User: The target is DUF1292 domain-containing protein: MTVSIMDAAMTYTKEDGYVGKVQFSVEGHAHEYEITLHSKRGTDWGYGLFFLNESGKEEQLEQVEDELEENDELFDQLVQAAKDKLAP

The starting antibody Fv, numbered sequentially along each chain (H: heavy, L: light, target unprefixed), is: VH: EVQLVESGGGLVQPGGSLRLSCAASGFKFYRYNLNWVRQAPGKGLEWVGEISYRDHGYTTHYAESVKGRFTISRDDSKNSLYLQMNSLKTEDTAVYYCARVKTAYFGNNYYPIYIDPWGQGTTVTVSS VL: DIVMTQTPLSLSVTPGQPASISCKSSQSLFEIIGFNFLNWVLQKPGQSPQRLIYEASRRSSGVPDRFSGSGSGTDFTLKISRVEAEDVGVYYCMQTLSRLTFGQGTKLEIK

Advisor: Every structure and binding effect discussed here is a computational prediction, not a measurement.

User: H:F27 rests against E58. Where does F to Y at position H:27 land relative to the starting sequence?

Advisor: On par in predicted binding, so the start remains the parent sequence. H:Y27 only grazes E62, and the added hydroxyl seems to offer little.

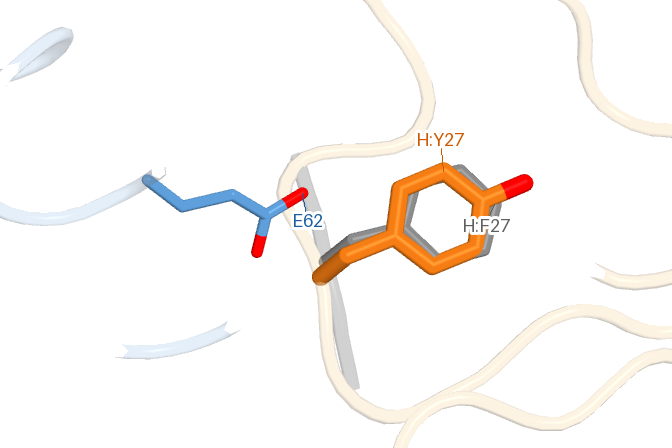
F to Y at position H:27 near E62, with the old side chain gray and overlaid on the new pose, the new one orange and the target blue. Each close-up shows one of several predicted models, with close polar atoms joined by dashes; the description keeps to bonds found in a majority of the models.

User: L:Y54 only brushes F50. Claim: with Y to R at position L:54, the mutant and the parent sequence bind about equally. True or false?

Advisor: False; the mutant is predicted to bind better and becomes the parent sequence. This framework arginine lies against F50, and H:R31 gains a hydrogen bond to the E62 backbone. A long, positive side chain plausibly suits this acidic target.

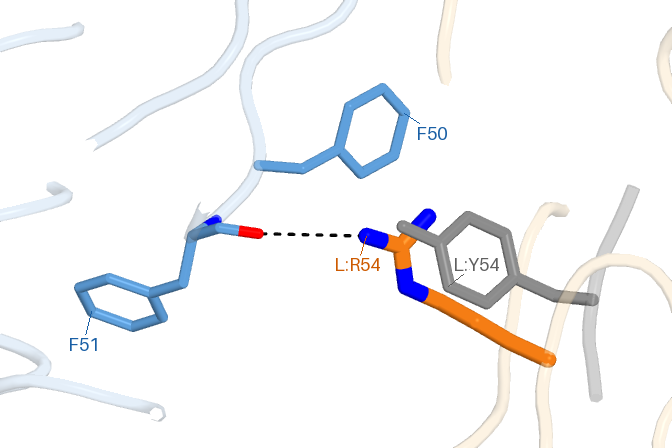
Y to R at position L:54, with F50 and F51.

User: Is binding enhanced by F to A at position H:27, which removes the CDR-H1 ring touching E58?

Advisor: No, predicted binding is greatly diminished. Alanine scarcely reaches E58 or E62, and neighbouring H:K28 loses its salt bridge to D66. Since tyrosine is tolerated, an aromatic ring may help position this loop.

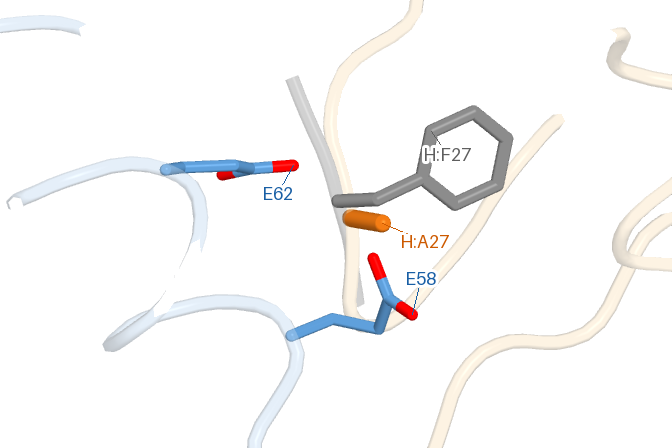
F to A at position H:27, with E58 and E62.

User: In CDR-H3, the H:G107 backbone hydrogen-bonds to the target's H38. After G to R at position H:107, does the binder attach better?

Advisor: No, it is predicted to attach less well. Arginine keeps that bond and adds salt bridges to E15 and D16, but H:F106 loses contact with T36 and H:R31 no longer rests on E62. The loop may need glycine's flexibility more than extra charge pairs.

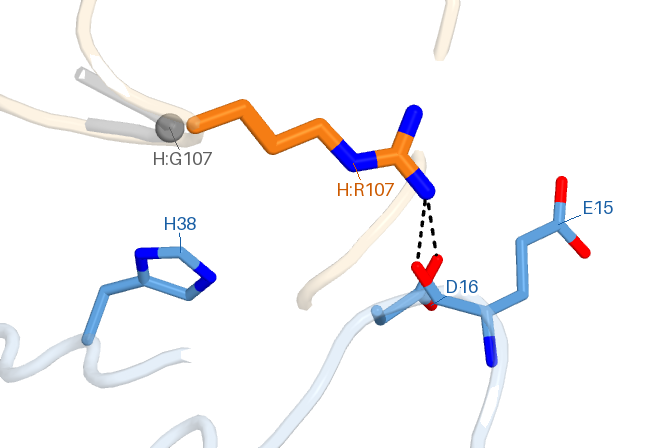
G to R at position H:107, with E15, D16 and H38.

User: L:R54 lies against F50. Where does R to M at position L:54 land relative to the parent sequence?

Advisor: Below it in predicted binding. Methionine also lies against F50, so the contacts don't explain the drop; arginine's charge may help in this pose.

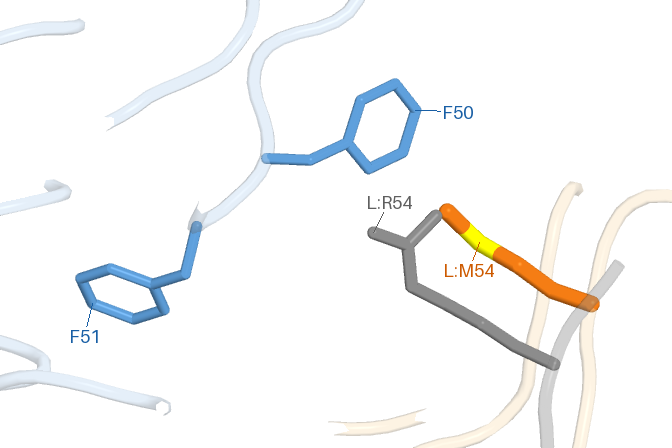
R to M at position L:54, with F50 and F51.

User: H:R31 touches E62, hydrogen-bonds to its backbone and forms salt bridges with E65 and D66. Claim: R to N at position H:31 leaves binding about equal. True or false?

Advisor: False; the mutant is predicted to bind worse. Asparagine makes no lasting contact, and H:Y32 loses a hydrogen bond to E62. A short, neutral side chain probably cannot engage these acidic helix residues.

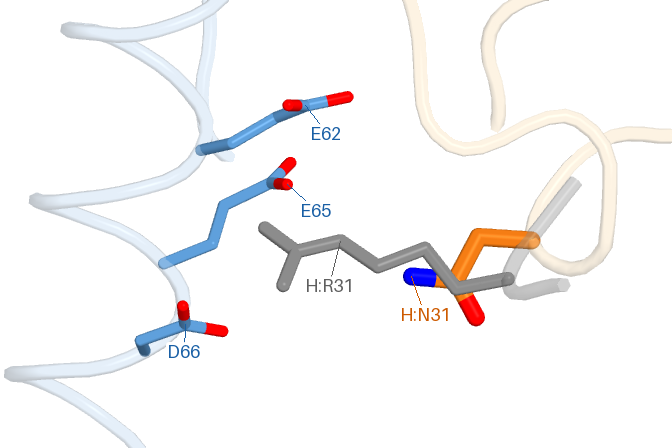
R to N at position H:31, with E62, E65 and D66.

User: H:Y114 in CDR-H3 sits against F50. Is binding enhanced by Y to R at position H:114?

Advisor: Yes, predicted binding is enhanced, and this becomes the parent sequence. Arginine trades F50 for a salt bridge with E65, and the binder shifts. H:V2 and H:F27 leave E58, while H:K28 and H:R31 reach E70. The new charge pair seems to favor a different alignment along the acidic helical surface.

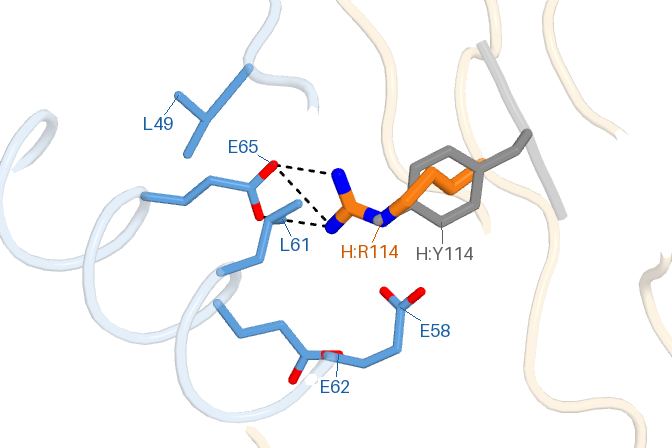
Y to R at position H:114, old binder overlaid on the new pose, with L49, E58, L61, E62 and E65.

User: H:F106 nestles against H38, G46 and Y47. After F to N at position H:106, does the binder attach better?

Advisor: No, it is predicted to attach far less well. Asparagine makes only a backbone hydrogen bond to H38. A broad ring likely covers this strand surface, left open by glycine, as a small polar group cannot.

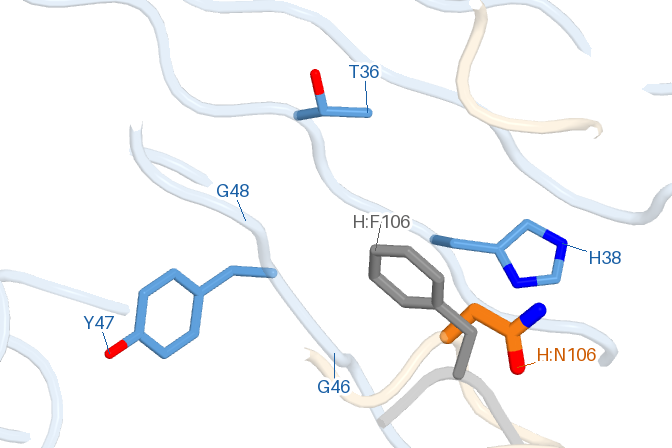
F to N at position H:106, with T36, H38 and G46 to G48.

User: H:I113 leans on F50. Where does I to V at position H:113 land relative to the parent sequence?

Advisor: Below it, by prediction. Valine has no stable target contact, the pose moves, and H:K28 loses both salt bridges. One carbon shorter, it apparently falls short of F50 in this setting.

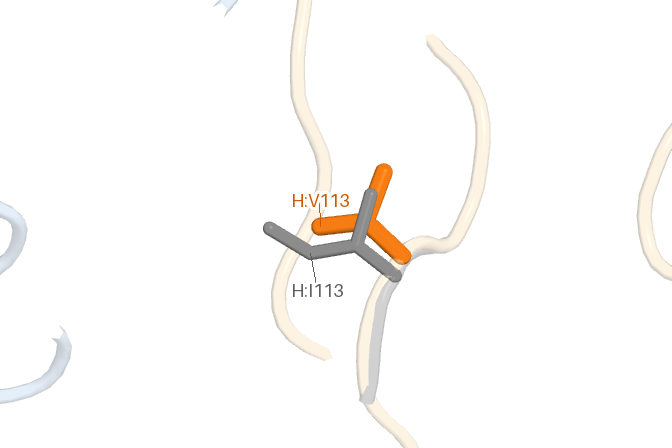
I to V at position H:113, old binder overlaid on the new pose, with no target residue close enough to show.

User: L:S60 in CDR-L2 has no consistent target contact. Claim: S to K at position L:60 leaves binding about equal. True or false?

Advisor: True, about equal as modelled, so the parent sequence stays. Lysine touches E58 and the L:S61 backbone hydrogen-bonds to it, but H:K28 and H:R31 lose their salt bridges to D66. Gains and losses may cancel.

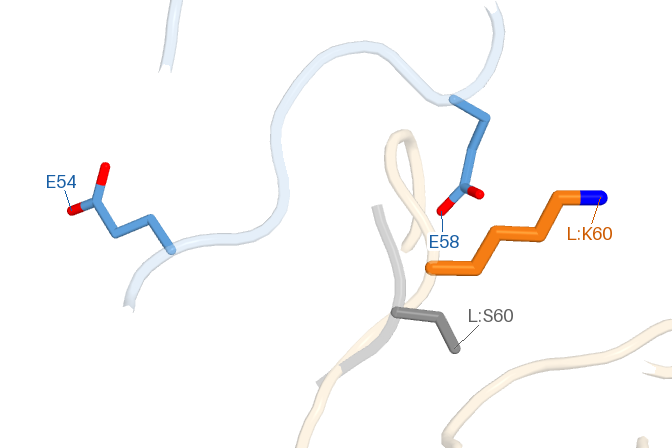
S to K at position L:60, with E54 and E58.

User: H:K28 lies along D66 and forms salt bridges with it and E70. Is binding enhanced by K to Y at position H:28?

Advisor: No, computed binding is sharply diminished. Tyrosine merely skims E70 and the binder shifts, separating H:R100 from E62 and H:F106 from G46 and Y47. Lysine's charge pairs probably steady the wider interface.

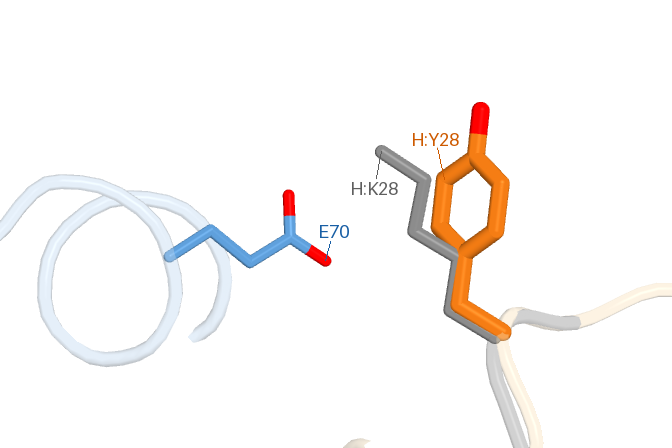
K to Y at position H:28, old binder overlaid on the new pose, with E70.

User: One mutant combines Y to K at position H:105, F to T at position H:106, I to F at position H:113 and I to A at position L:32. Beforehand, H:Y105 grazes G46 and Y47, H:F106 covers both plus H38, H:I113 touches F50, and L:I32 touches D16. Does it attach better?

Advisor: No, it is predicted to attach far less well. In a shifted pose, H:K105 pairs with D44, H:T106 retains only H38, H:F113 just brushes Y47 and E65, and L:A32 holds no contact. Lost hydrophobic packing is a likely cause, though no single change can be blamed.

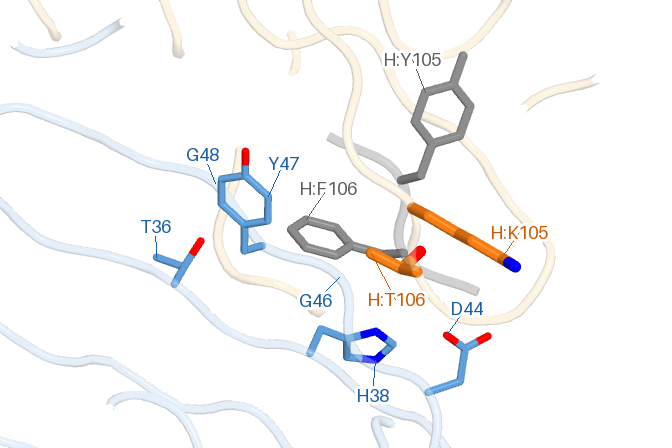
F to T at position H:106 and Y to K at position H:105, with H38, D44, G46 and Y47.

User: Where does K to R at position H:28, replacing the lysine that bridges D66 and E70, land relative to the parent sequence?

Advisor: Far below it in predicted binding. Arginine pairs only with E70, and as the pose moves, H:F106 comes off H38 and H:I113 off F50. With tyrosine also unfavorable, this site seems to need lysine's shape as well as its charge.

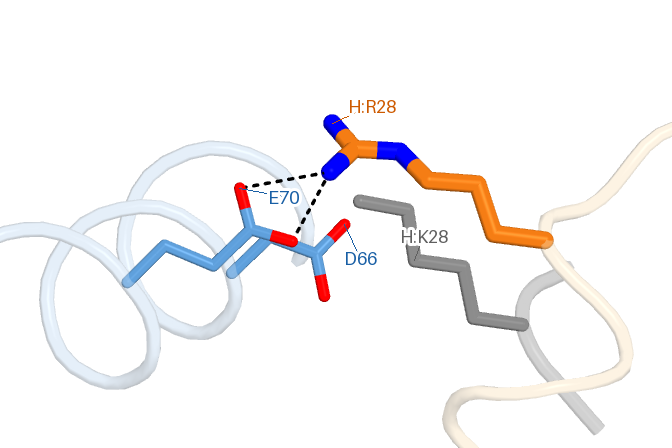
K to R at position H:28, with D66 and E70.

User: H:Y105 makes only glancing contact with G46 and Y47. Claim: Y to F at position H:105 leaves binding about equal. True or false?

Advisor: False; modelled binding is worse. Phenylalanine settles onto G46, but H:F106 loses that contact and H:I113 loses F50. Without its hydroxyl, the ring may compete with its neighbour for space.

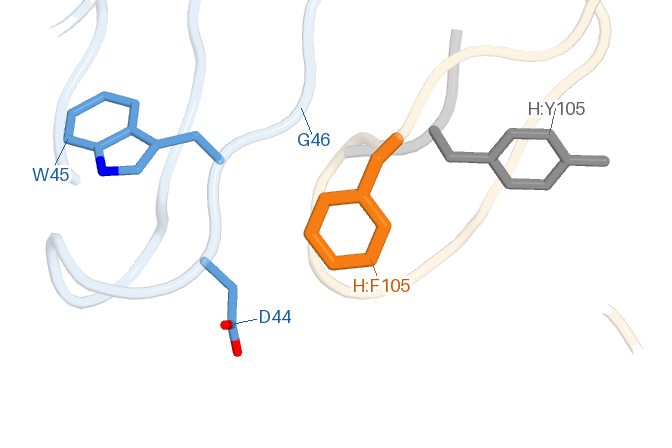
Y to F at position H:105, with D44, W45 and G46.

User: H:R114 forms a salt bridge with E65. Is binding enhanced by R to H at position H:114?

Advisor: No, predicted binding is greatly diminished. Histidine rests on F50, as tyrosine does, and the binder slides back: H:V2 and H:F27 regain E58, while H:K28 and H:R31 leave E70. Shorter and mostly uncharged, histidine presumably cannot hold E65.

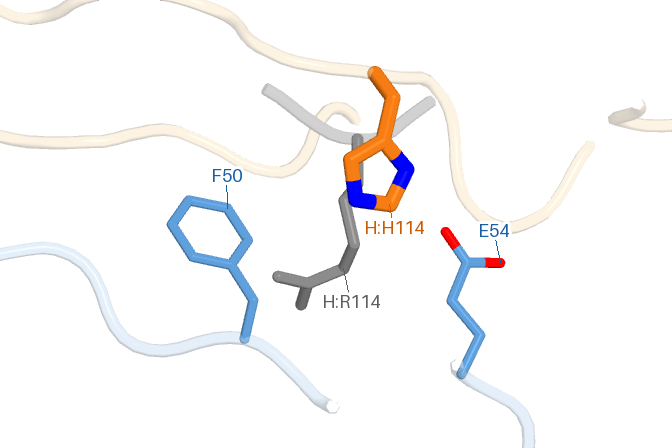
R to H at position H:114, old binder overlaid on the new pose, with F50 and E54.

User: Another mutant combines A to F at position H:104, N to F at position H:109, I to V at position H:113 and R to Y at position L:54. Beforehand, H:A104 grazes Y47 and G48, H:N109 has no stable contact, H:I113 leans on F50, and L:R54 now only brushes F51 and E58. Does it attach better?

Advisor: Yes, it is predicted to attach better, and all four changes enter the parent sequence. H:F104 spreads over G48, L49 and F50, while H:V113, L:Y54 and L:R58 also meet F50. H:F109 makes no lasting contact.

Fuller burial of F50 may explain the gain, but no change can be credited individually. Valine at H:113 and tyrosine at L:54 each fare worse in earlier single comparisons, so their effects may depend on their surroundings.

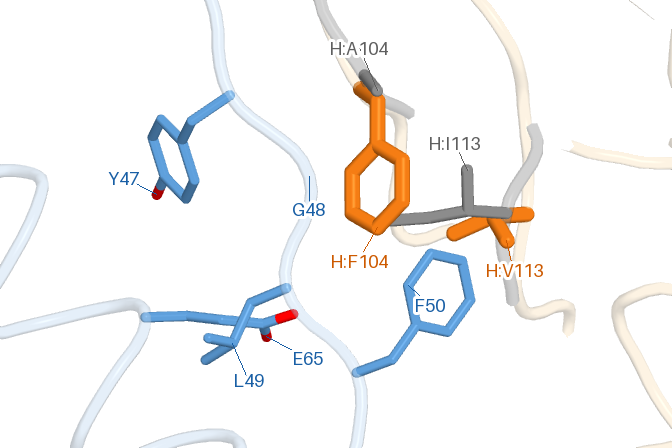
A to F at position H:104 and I to V at position H:113, with Y47 to F50 and E65.

User: H:R114 still pairs with E65. Where does R to H at position H:114 land relative to this parent sequence?

Advisor: Far below it in predicted binding. Histidine now finds no steady partner, the pose shifts, and H:K28 and H:R31 lose their salt bridges to E70. This again suggests that the E65 pair sets the alignment.

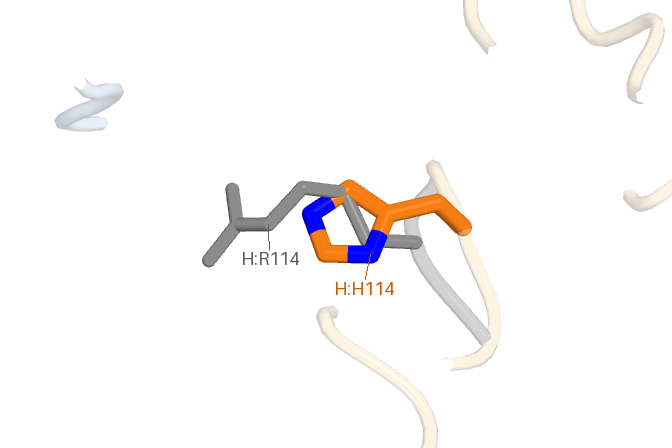
R to H at position H:114, old binder overlaid on the new pose, with no target residue near enough to draw.

User: Which design is best overall, and what does this target want from a binder?

Advisor: The four-change mutant, predicted to bind far better than the start: VH: EVQLVESGGGLVQPGGSLRLSCAASGFKFYRYNLNWVRQAPGKGLEWVGEISYRDHGYTTHYAESVKGRFTISRDDSKNSLYLQMNSLKTEDTAVYYCARVKTFYFGNFYYPVRIDPWGQGTTVTVSS VL: DIVMTQTPLSLSVTPGQPASISCKSSQSLFEIIGFNFLNWVLQKPGQSPQRLIYEASRRSSGVPDRFSGSGSGTDFTLKISRVEAEDVGVYYCMQTLSRLTFGQGTKLEIK

It carries H:F104, H:F109, H:V113 and H:R114, with the light chain back to its original sequence.

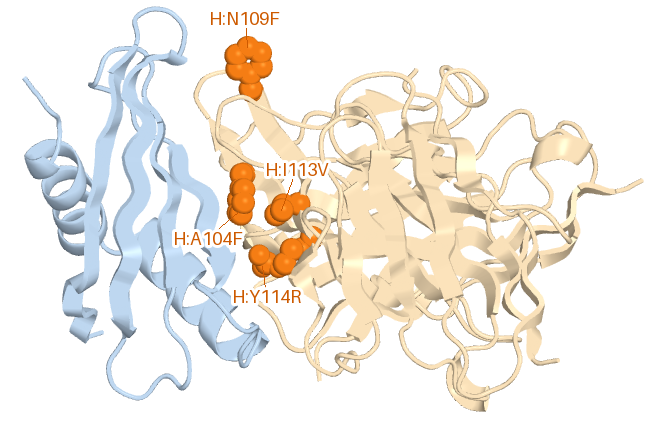
The final complex, with the target pale blue, the binder pale orange and side chains that differ from the start as orange spheres.

The predictions favor positive side chains along the acidic helical surface: H:R114 at E65, H:K28 between D66 and E70, H:R31 at E70 and H:R100 at E62. On the strands they favor hydrophobic cover, with H:F106 over H38, G46 and Y47, and with H:F104, H:V113, L:F35 and L:Y54 around F50.

They also favor keeping H:Y105, H:G107 and, at least in the earlier pose, a ring at H:27. They disfavor neutral replacements at H:28, H:31 and H:114, small polar residues at H:106, and new salt bridges gained at the expense of packing. Even a matching charge is no guarantee: at H:28, they strongly prefer lysine to arginine.